The target is a bacterial protein annotated as "Pathogenicity locus", or possibly one domain of it: MSDLQKIPGIGKSIEQDLFHIGINCIDDLKGKDPELLFIKSCDYKGYQEDRCLLYVFRLAVYYAENEKRDSNKLKWWYWKDYE

The starting binder is a nanobody (VHH): QVQLVESGGGLVQAGGSLRLSCAASGRTSSIRYVGWYRQAPGKQRELVAAINSGGRTTYGDFVKGRFTISRGNAKNTVYLQMNSLSVEDTAVYYCAALDVNIGESKGGRERFYNYWGQGTQVTVSS

Co-folded model of the target and the binder:
């Protein structure tokens, strides 16, 4: 079992999405661009995913790159596009 | 507005190389991502490569190290260097760009890419 599900918003389905694009653990997310991860995931599935997946990928990279974490940034809706 | 124009396509023998160019014009300062996609007859459009403004890249699995996406010095041009071409690479190649500041507040389905080029044909003969 990977540690990816420790990230808020990542369950079994999104964990599998990350496995398919070469992300097997939290450490693999360090230095990644969440938009490029989303592009690759959409390509793997053959269709464009809901943008909520992109927001979860943004959260995931933040989580991996920061040992101290702002609790407001642990909510995927914090990572929505600018409004 | 941004316009994308692909160039560099053509006929090439198997094992050969081509370099595609995607030239962006208009208000290009907000473009964060550029991708190359291809579509062969009877197939779905598929990712070839994408690059972010900082130079990080991703590739479709079929590429297997044969293609390289890069930015030109002027930053308004993105290249796709294609080596070791085979008949299976025959397709129309499209450039696409994302401006992360456009259209994201609307409800309903949102498209990831804001702009698409007209495409350039690549034909690989055996």
């Amino acid at each position: 079992m990977s540690d990816l599900q420790k990230i808020p918003g990542i369950g079994k389905s999104i964990e599998q999405d990350l496995f398919h694009i070469g992300i097997n653990c939290i450490d693999d997310l360090k230095g990644k661009d969440p938009e490029l991860l989303f592009i690759k995931s959409c390509d793997y599935k053959g269709y464009q995913e809901d943008r909520c997946l992109l927001y979860v990928f943004r959260l995931a990279v933040y989580y991996a790159e920061n040992e101290k974490r702002d609790s407001n940034k642990l909510k995927w809706w914090y990572w929505k596009d600018y409004e | 507005q941004v316009q994308l124009v692909e160039s560099g396509g053509g006929l090439v023998q198997a094992g050969g190389s081509l370099r595609l160019s995607c030239a962006a014009s208009g208000r290009t300062s907000s473009i964060r991502y550029v991708g190359w996609y291809r579509q062969a007859p009877g197939k779905q459009r598929e990712l070839v490569a994408a690059i972010n403004s900082g130079g990080r890249t991703t590739y479709g699995d079929f590429v297997k190290g044969r293609f390289t996406i890069s930015r030109g010095n002027a930053k308004n041009t993105v290249y796709l260097q294609m080596n070791s071409l085979s008949v299976e690479d025959t397709a129309v190649y499209y450039c696409a760009a994302l401006d992360v500041n456009i259209g994201e507040s609307k409800g309903g389905r949102e498209r990831f890419y804001n702009y698409w080029g007209q495409g350039t044909q690549v034909t690989v003969s055996s």

The site is largely helical, comprising target Glu35, Leu36, Phe38, Ile39, Lys40, Asp43 and Arg51, bordered by loop residues Gly31, Asp33, Gln48 and Asp81. The nanobody meets it with all three CDR loops and part of its framework. Residues are numbered sequentially along each chain, and each variant is made from and compared with the incumbent, the best design so far. All structures and effects on binding are computed, not measured.

## Variant 1: T58D/E110Y

T58D/E110Y is predicted to diminish binding greatly. In the incumbent, CDR2 Thr58 rests against target Leu36, and CDR3 Glu110 forms a salt bridge with target Arg51. The variant has no reliable pose. Placing a charge beside leucine and removing an ion pair could each be costly, but their effects cannot be separated.

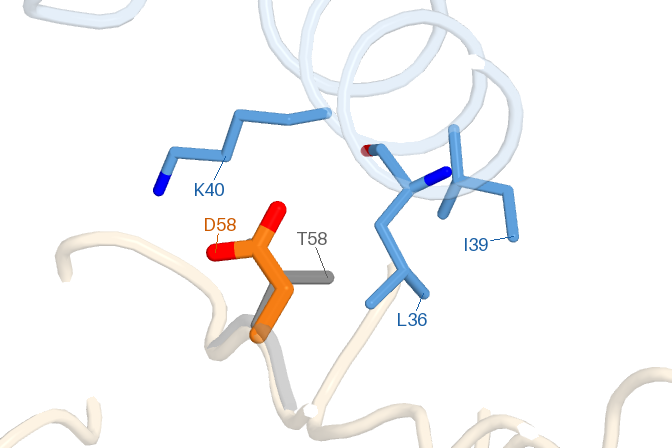
T58D is overlaid on the incumbent's pose, with the old side chain gray, the new one orange, and target Leu36, Ile39 and Lys40 blue. Throughout, dashed lines are the polar contacts of just the one model drawn; some don't hold up in repeat predictions, and the text doesn't count them.

## Variant 2: Y33N/E104L

Predicted affinity is much lower for Y33N/E104L. CDR1 Tyr33 ordinarily hydrogen-bonds to target Asp33 and Glu35 while lying against both and Leu36. CDR3 Glu104 pairs with target Arg51 but also sits near the like charge of target Asp81. The new contacts are uncertain, and either mutation could be responsible.

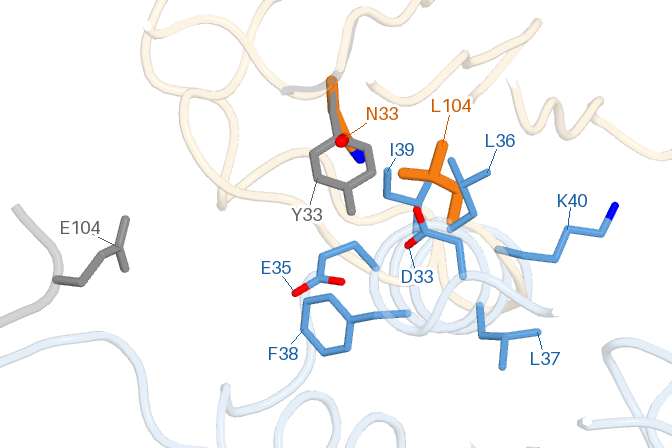
Y33N/E104L is superposed on the incumbent's pose near target Asp33 and Glu35 through Lys40.

## Variant 3: Y33K

Y33K comes out far behind in the prediction. Lysine might seem a good partner for the target's acidic Asp33 and Glu35, yet no dependable complex emerges. Complementary charge apparently cannot replace a tyrosine, which offers both hydrogen bonding and a broad, rigid packing surface.

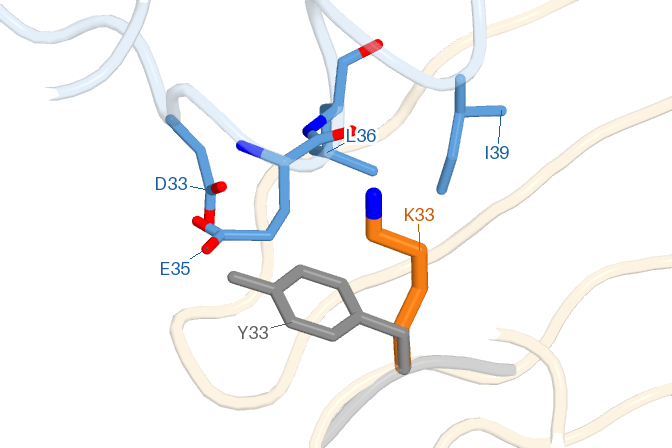
Y33K is laid onto the incumbent's pose beside target Asp33, Glu35, Leu36 and Ile39.

## Variant 4: Y33D

With Y33D, predicted binding is far weaker. Aspartate gives up the ring and would face two target carboxylates, Asp33 and Glu35. The pose is unresolved, and although repulsion may contribute, the lysine result suggests that losing tyrosine is damaging with either charge.

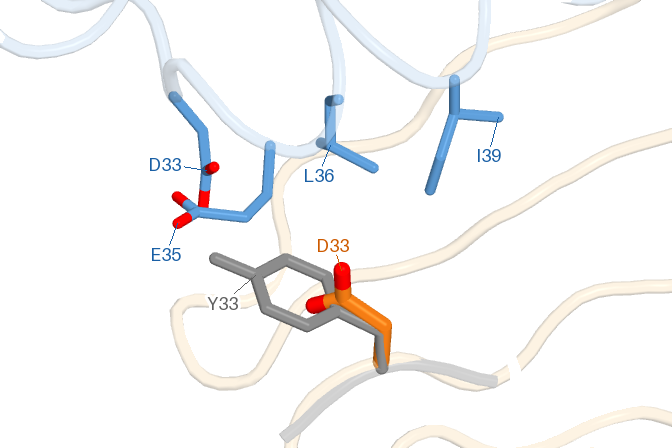
Target Asp33, Glu35, Leu36 and Ile39 are drawn with Y33D, overlaid on the incumbent's pose.

## Variant 5: A50M

A50M underperforms badly in silico. The methyl group of CDR2 Ala50 lies directly against target Ile39. Methionine is also hydrophobic but much longer, so crowding is a plausible cause, although the variant cannot be placed with confidence.

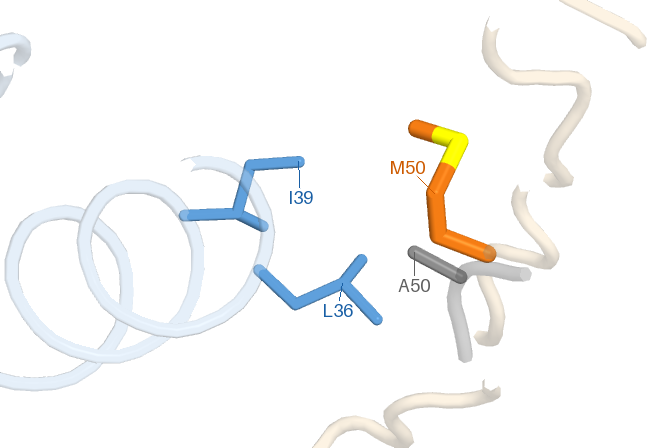
A50M is shown with target Leu36 and Ile39.

## Variant 6: Y33T

Predicted affinity is sharply lower with Y33T. Threonine retains a hydroxyl but holds it close to the backbone, probably too close to reproduce the tyrosine's bonds to target Asp33 and Glu35 or its contact with Leu36. No trustworthy structure is available to check this.

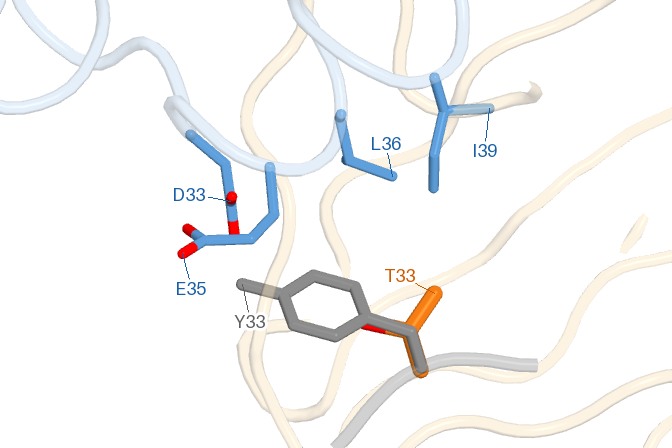
Y33T is superposed on the incumbent's pose next to target Asp33, Glu35, Leu36 and Ile39.

## Variant 7: R56F

R56F is predicted to diminish binding, though less severely than the preceding mutations. CDR2 Arg56 touches target Gly31 and hydrogen-bonds to its backbone. A phenylalanine side chain cannot donate that bond, which may explain the loss, but its own placement is uncertain.

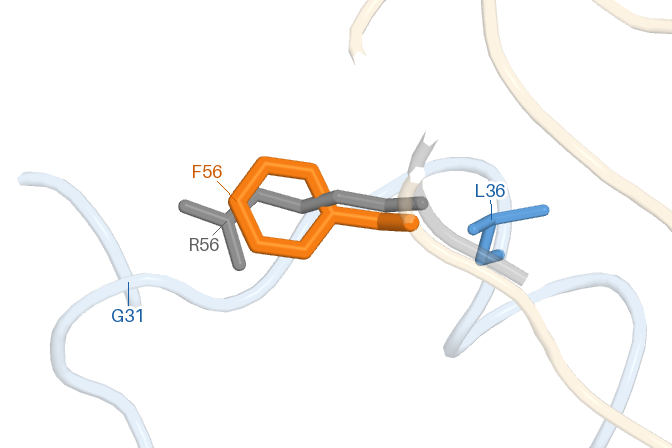
R56F appears beside target Gly31 and Leu36.

## Variant 8: T58R

T58R falls far behind the incumbent in the prediction. A compact threonine against target Leu36 gives way to a long, charged residue, and the binding geometry becomes ill-defined. Variant 1 also put a charge here, alongside another mutation, and both results fit a preference for a small, neutral side chain.

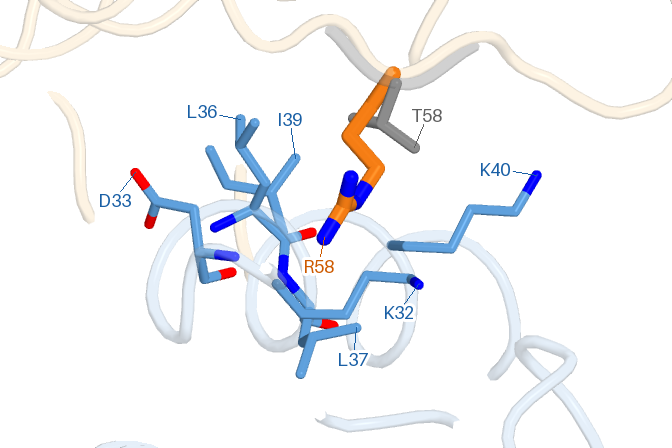
T58R is overlaid on the incumbent's pose among target Lys32, Asp33, Leu36, Leu37, Ile39 and Lys40.

## Variant 9: T57Q

Predicted binding is much weaker for T57Q. CDR2 Thr57 only grazes target Leu36, and the glutamine has no reliable placement, so the contacts do not explain the loss. The branched threonine may help to maintain the shape of CDR2.

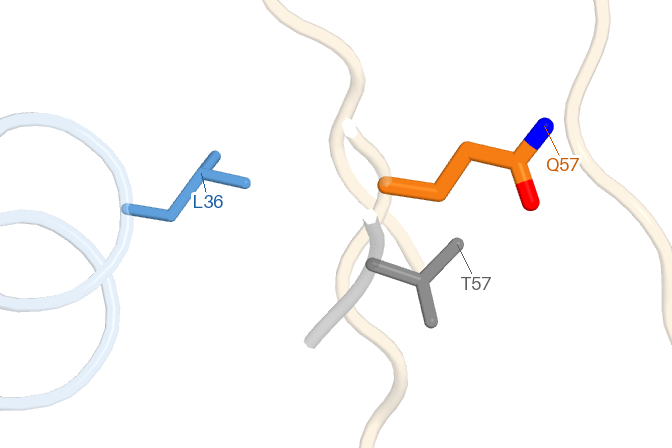
T57Q is shown near target Leu36.

## Variant 10: N52D

N52D strongly underperforms the incumbent in silico. CDR2 Asn52 hydrogen-bonds to target Asp33 and leans on target Leu36. Aspartate has nearly the same shape, but trades the amide's donor group for a negative charge. The pose is uncertain, though a hydrogen bond has probably become a repulsion.

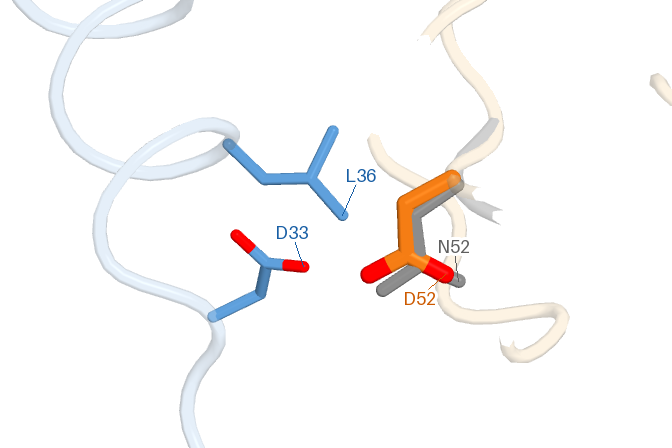
N52D is laid onto the incumbent's pose with target Asp33 and Leu36.

## Variant 11: Y33N

On its own, Y33N gives far lower predicted affinity. Asparagine can form hydrogen bonds but presumably lacks the reach and surface to span target Asp33, Glu35 and Leu36, and no convincing pose results. This mutation could account for the loss in variant 2, leaving the effect of E104L unknown.

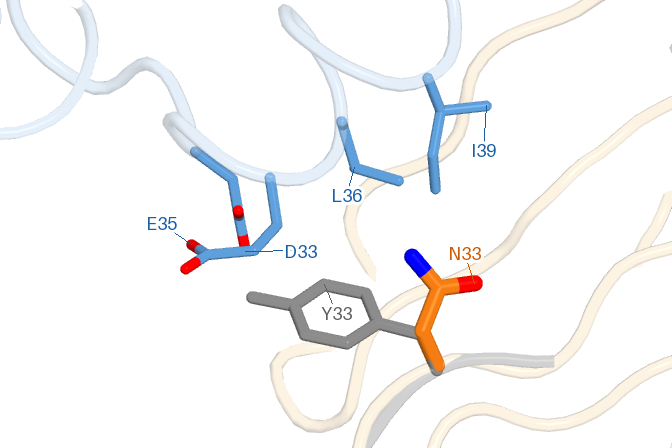
Y33N is superposed on the incumbent's pose beside target Asp33, Glu35, Leu36 and Ile39.

## Variant 12: R56K/E104S

R56K/E104S is predicted to boost binding and becomes the incumbent. Binder Lys56 keeps the hydrogen bond to the backbone of target Gly31, although the arginine's packing there is lost. In CDR3, Ser104 gives up the salt bridge to target Arg51 and only brushes target Asp81, while binder Lys106 gains a contact with target Glu83.

Relieving the repulsion between binder Glu104 and target Asp81 may be worth more than the lost ion pair, especially as binder Glu110 also engages that arginine. Neither mutation is tested alone, so the gain belongs to the pair.

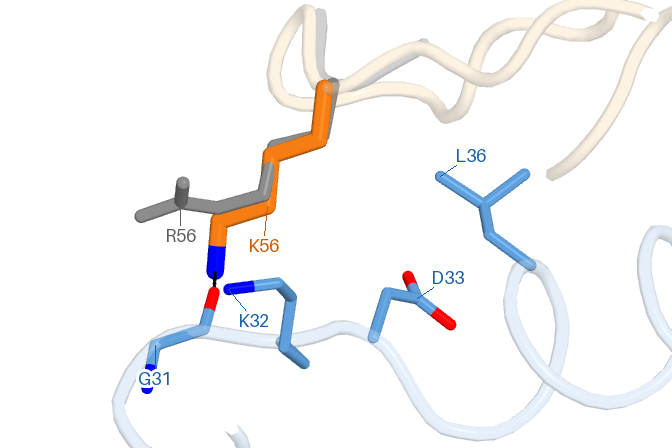
R56K is shown with target Gly31, Lys32, Asp33 and Leu36.

## Variant 13: Y33N/N52R

Against the new incumbent, Y33N/N52R comes out far behind in the prediction. Both original residues hydrogen-bond to target Asp33 and contact target Leu36. Arginine could in principle pair with that aspartate, but the complex is poorly defined and shows no sign of compensating for the missing tyrosine.

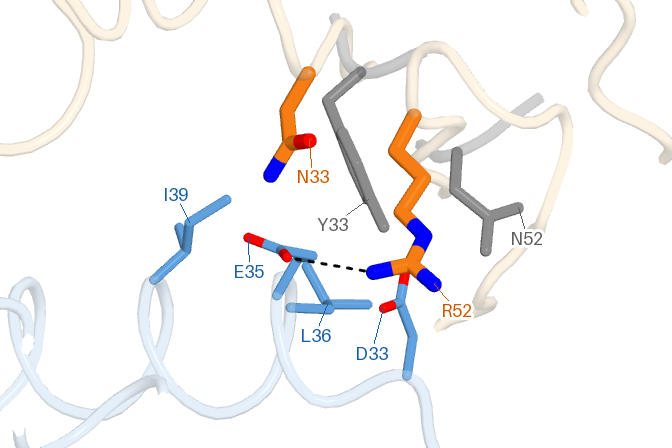
Y33N/N52R appears with target Asp33, Glu35, Leu36 and Ile39.

## Variant 14: Y33N

Y33N, now in the R56K/E104S background, again makes predicted binding much weaker. The tyrosine's contacts with target Asp33, Glu35 and Leu36 are removed, and no clear arrangement replaces them. The gain elsewhere does not seem to lessen the dependence on this CDR1 residue.

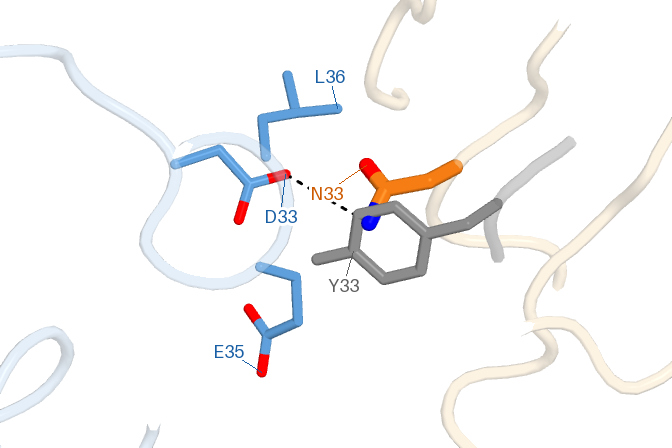
Target Asp33, Glu35 and Leu36 are drawn beside Y33N.

## Variant 15: S105F

S105F is predicted to diminish binding severely. CDR3 Ser105 makes only glancing contact with target Asp81 and Tyr82, too little to explain the result. A bulky ring might clash or reshape the loop, but the variant's pose is too uncertain to tell.

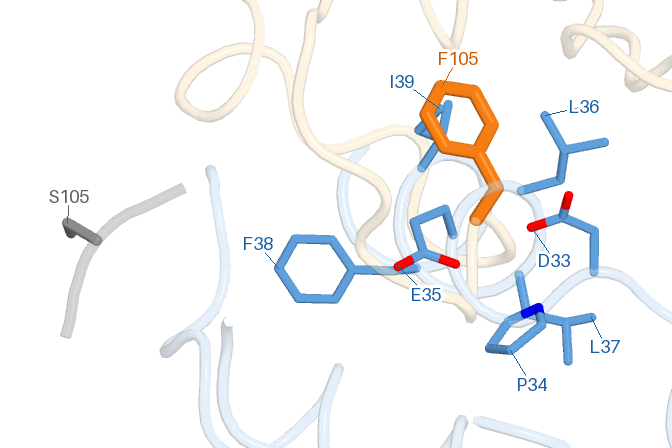
S105F is overlaid on the incumbent's pose, with target Asp33 through Ile39 drawn.

## Variant 16: Y59D

Y59D outperforms the incumbent in silico and is carried forward. CDR2 residue 59 hydrogen-bonds to target Lys40 through its backbone both before and after the mutation, so direct contacts do not explain the gain. An acidic side chain near that lysine may add longer-range attraction, although no new salt bridge is modelled.

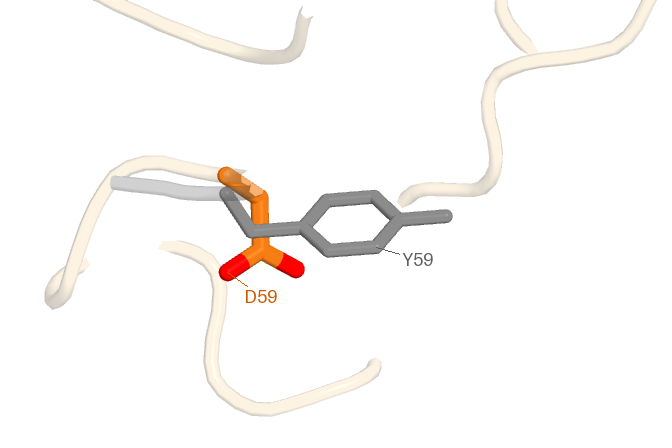
Y59D is shown alone, with no target residue close enough to be drawn.

## Variant 17: Y113W

Predicted affinity is higher with Y113W, which is also retained. Tyrosine and tryptophan at this CDR3 position both lie against target Ile39. The larger indole may cover that hydrophobic side chain more fully, although it gains no new contact partner.

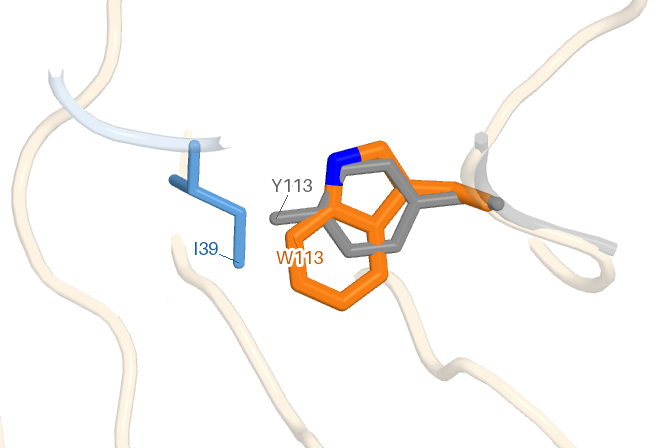
Y113W is shown against target Ile39.

## Resulting design and site preferences

The best design is variant 17, which carries R56K/Y59D/E104S/Y113W and comes out far ahead of the starting binder in the prediction. Its sequence is: QVQLVESGGGLVQAGGSLRLSCAASGRTSSIRYVGWYRQAPGKQRELVAAINSGGKTTDGDFVKGRFTISRGNAKNTVYLQMNSLSVEDTAVYYCAALDVNIGSSKGGRERFWNYWGQGTQVTVSS

Its interface is modelled with confidence, and in this complex binder Ser104 hydrogen-bonds to target Asp81.

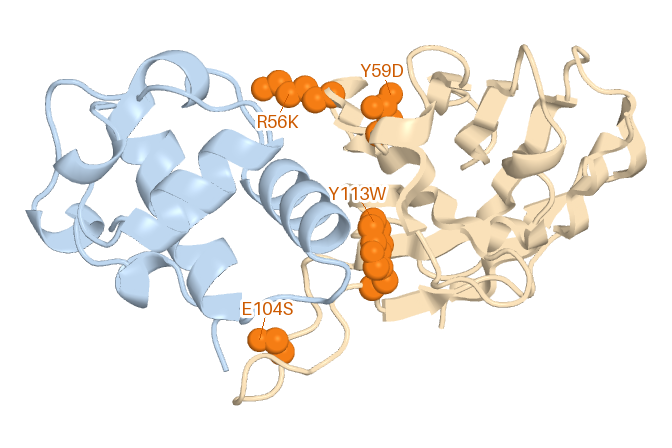
The whole final complex shows the target in pale blue, the binder in pale orange, and side chains that differ from the start as orange spheres.

The predictions favor a binder that closely covers target Leu36 and Ile39 while satisfying the polar groups around them. Near Leu36, this means binder Tyr33, for which no tested replacement serves, a neutral hydrogen-bond donor at binder position 52, and a compact, uncharged residue at 58. Target Ile39 is enclosed by the binder's Leu47, small Ala50, and aromatic Phe112 and Trp113, with tryptophan preferred to tyrosine at 113.

Around this core, the favored design has a donor such as lysine at binder position 56 for the backbone of target Gly31, together with a small, neutral polar residue at 104 near target Asp81. Aspartate is preferred to tyrosine at binder position 59. Binder Asp61 and Glu110 form modelled salt bridges with target Lys40 and Arg51, respectively, although neither bridge is tested in isolation.

In the binder, the predictions disfavor losing Tyr33, placing an acid at 52 or a charge at 58, and introducing methionine at 50 or phenylalanine at 56. They also argue against enlarging Thr57 or Ser105, since a residue that scarcely meets the target is not necessarily free to change.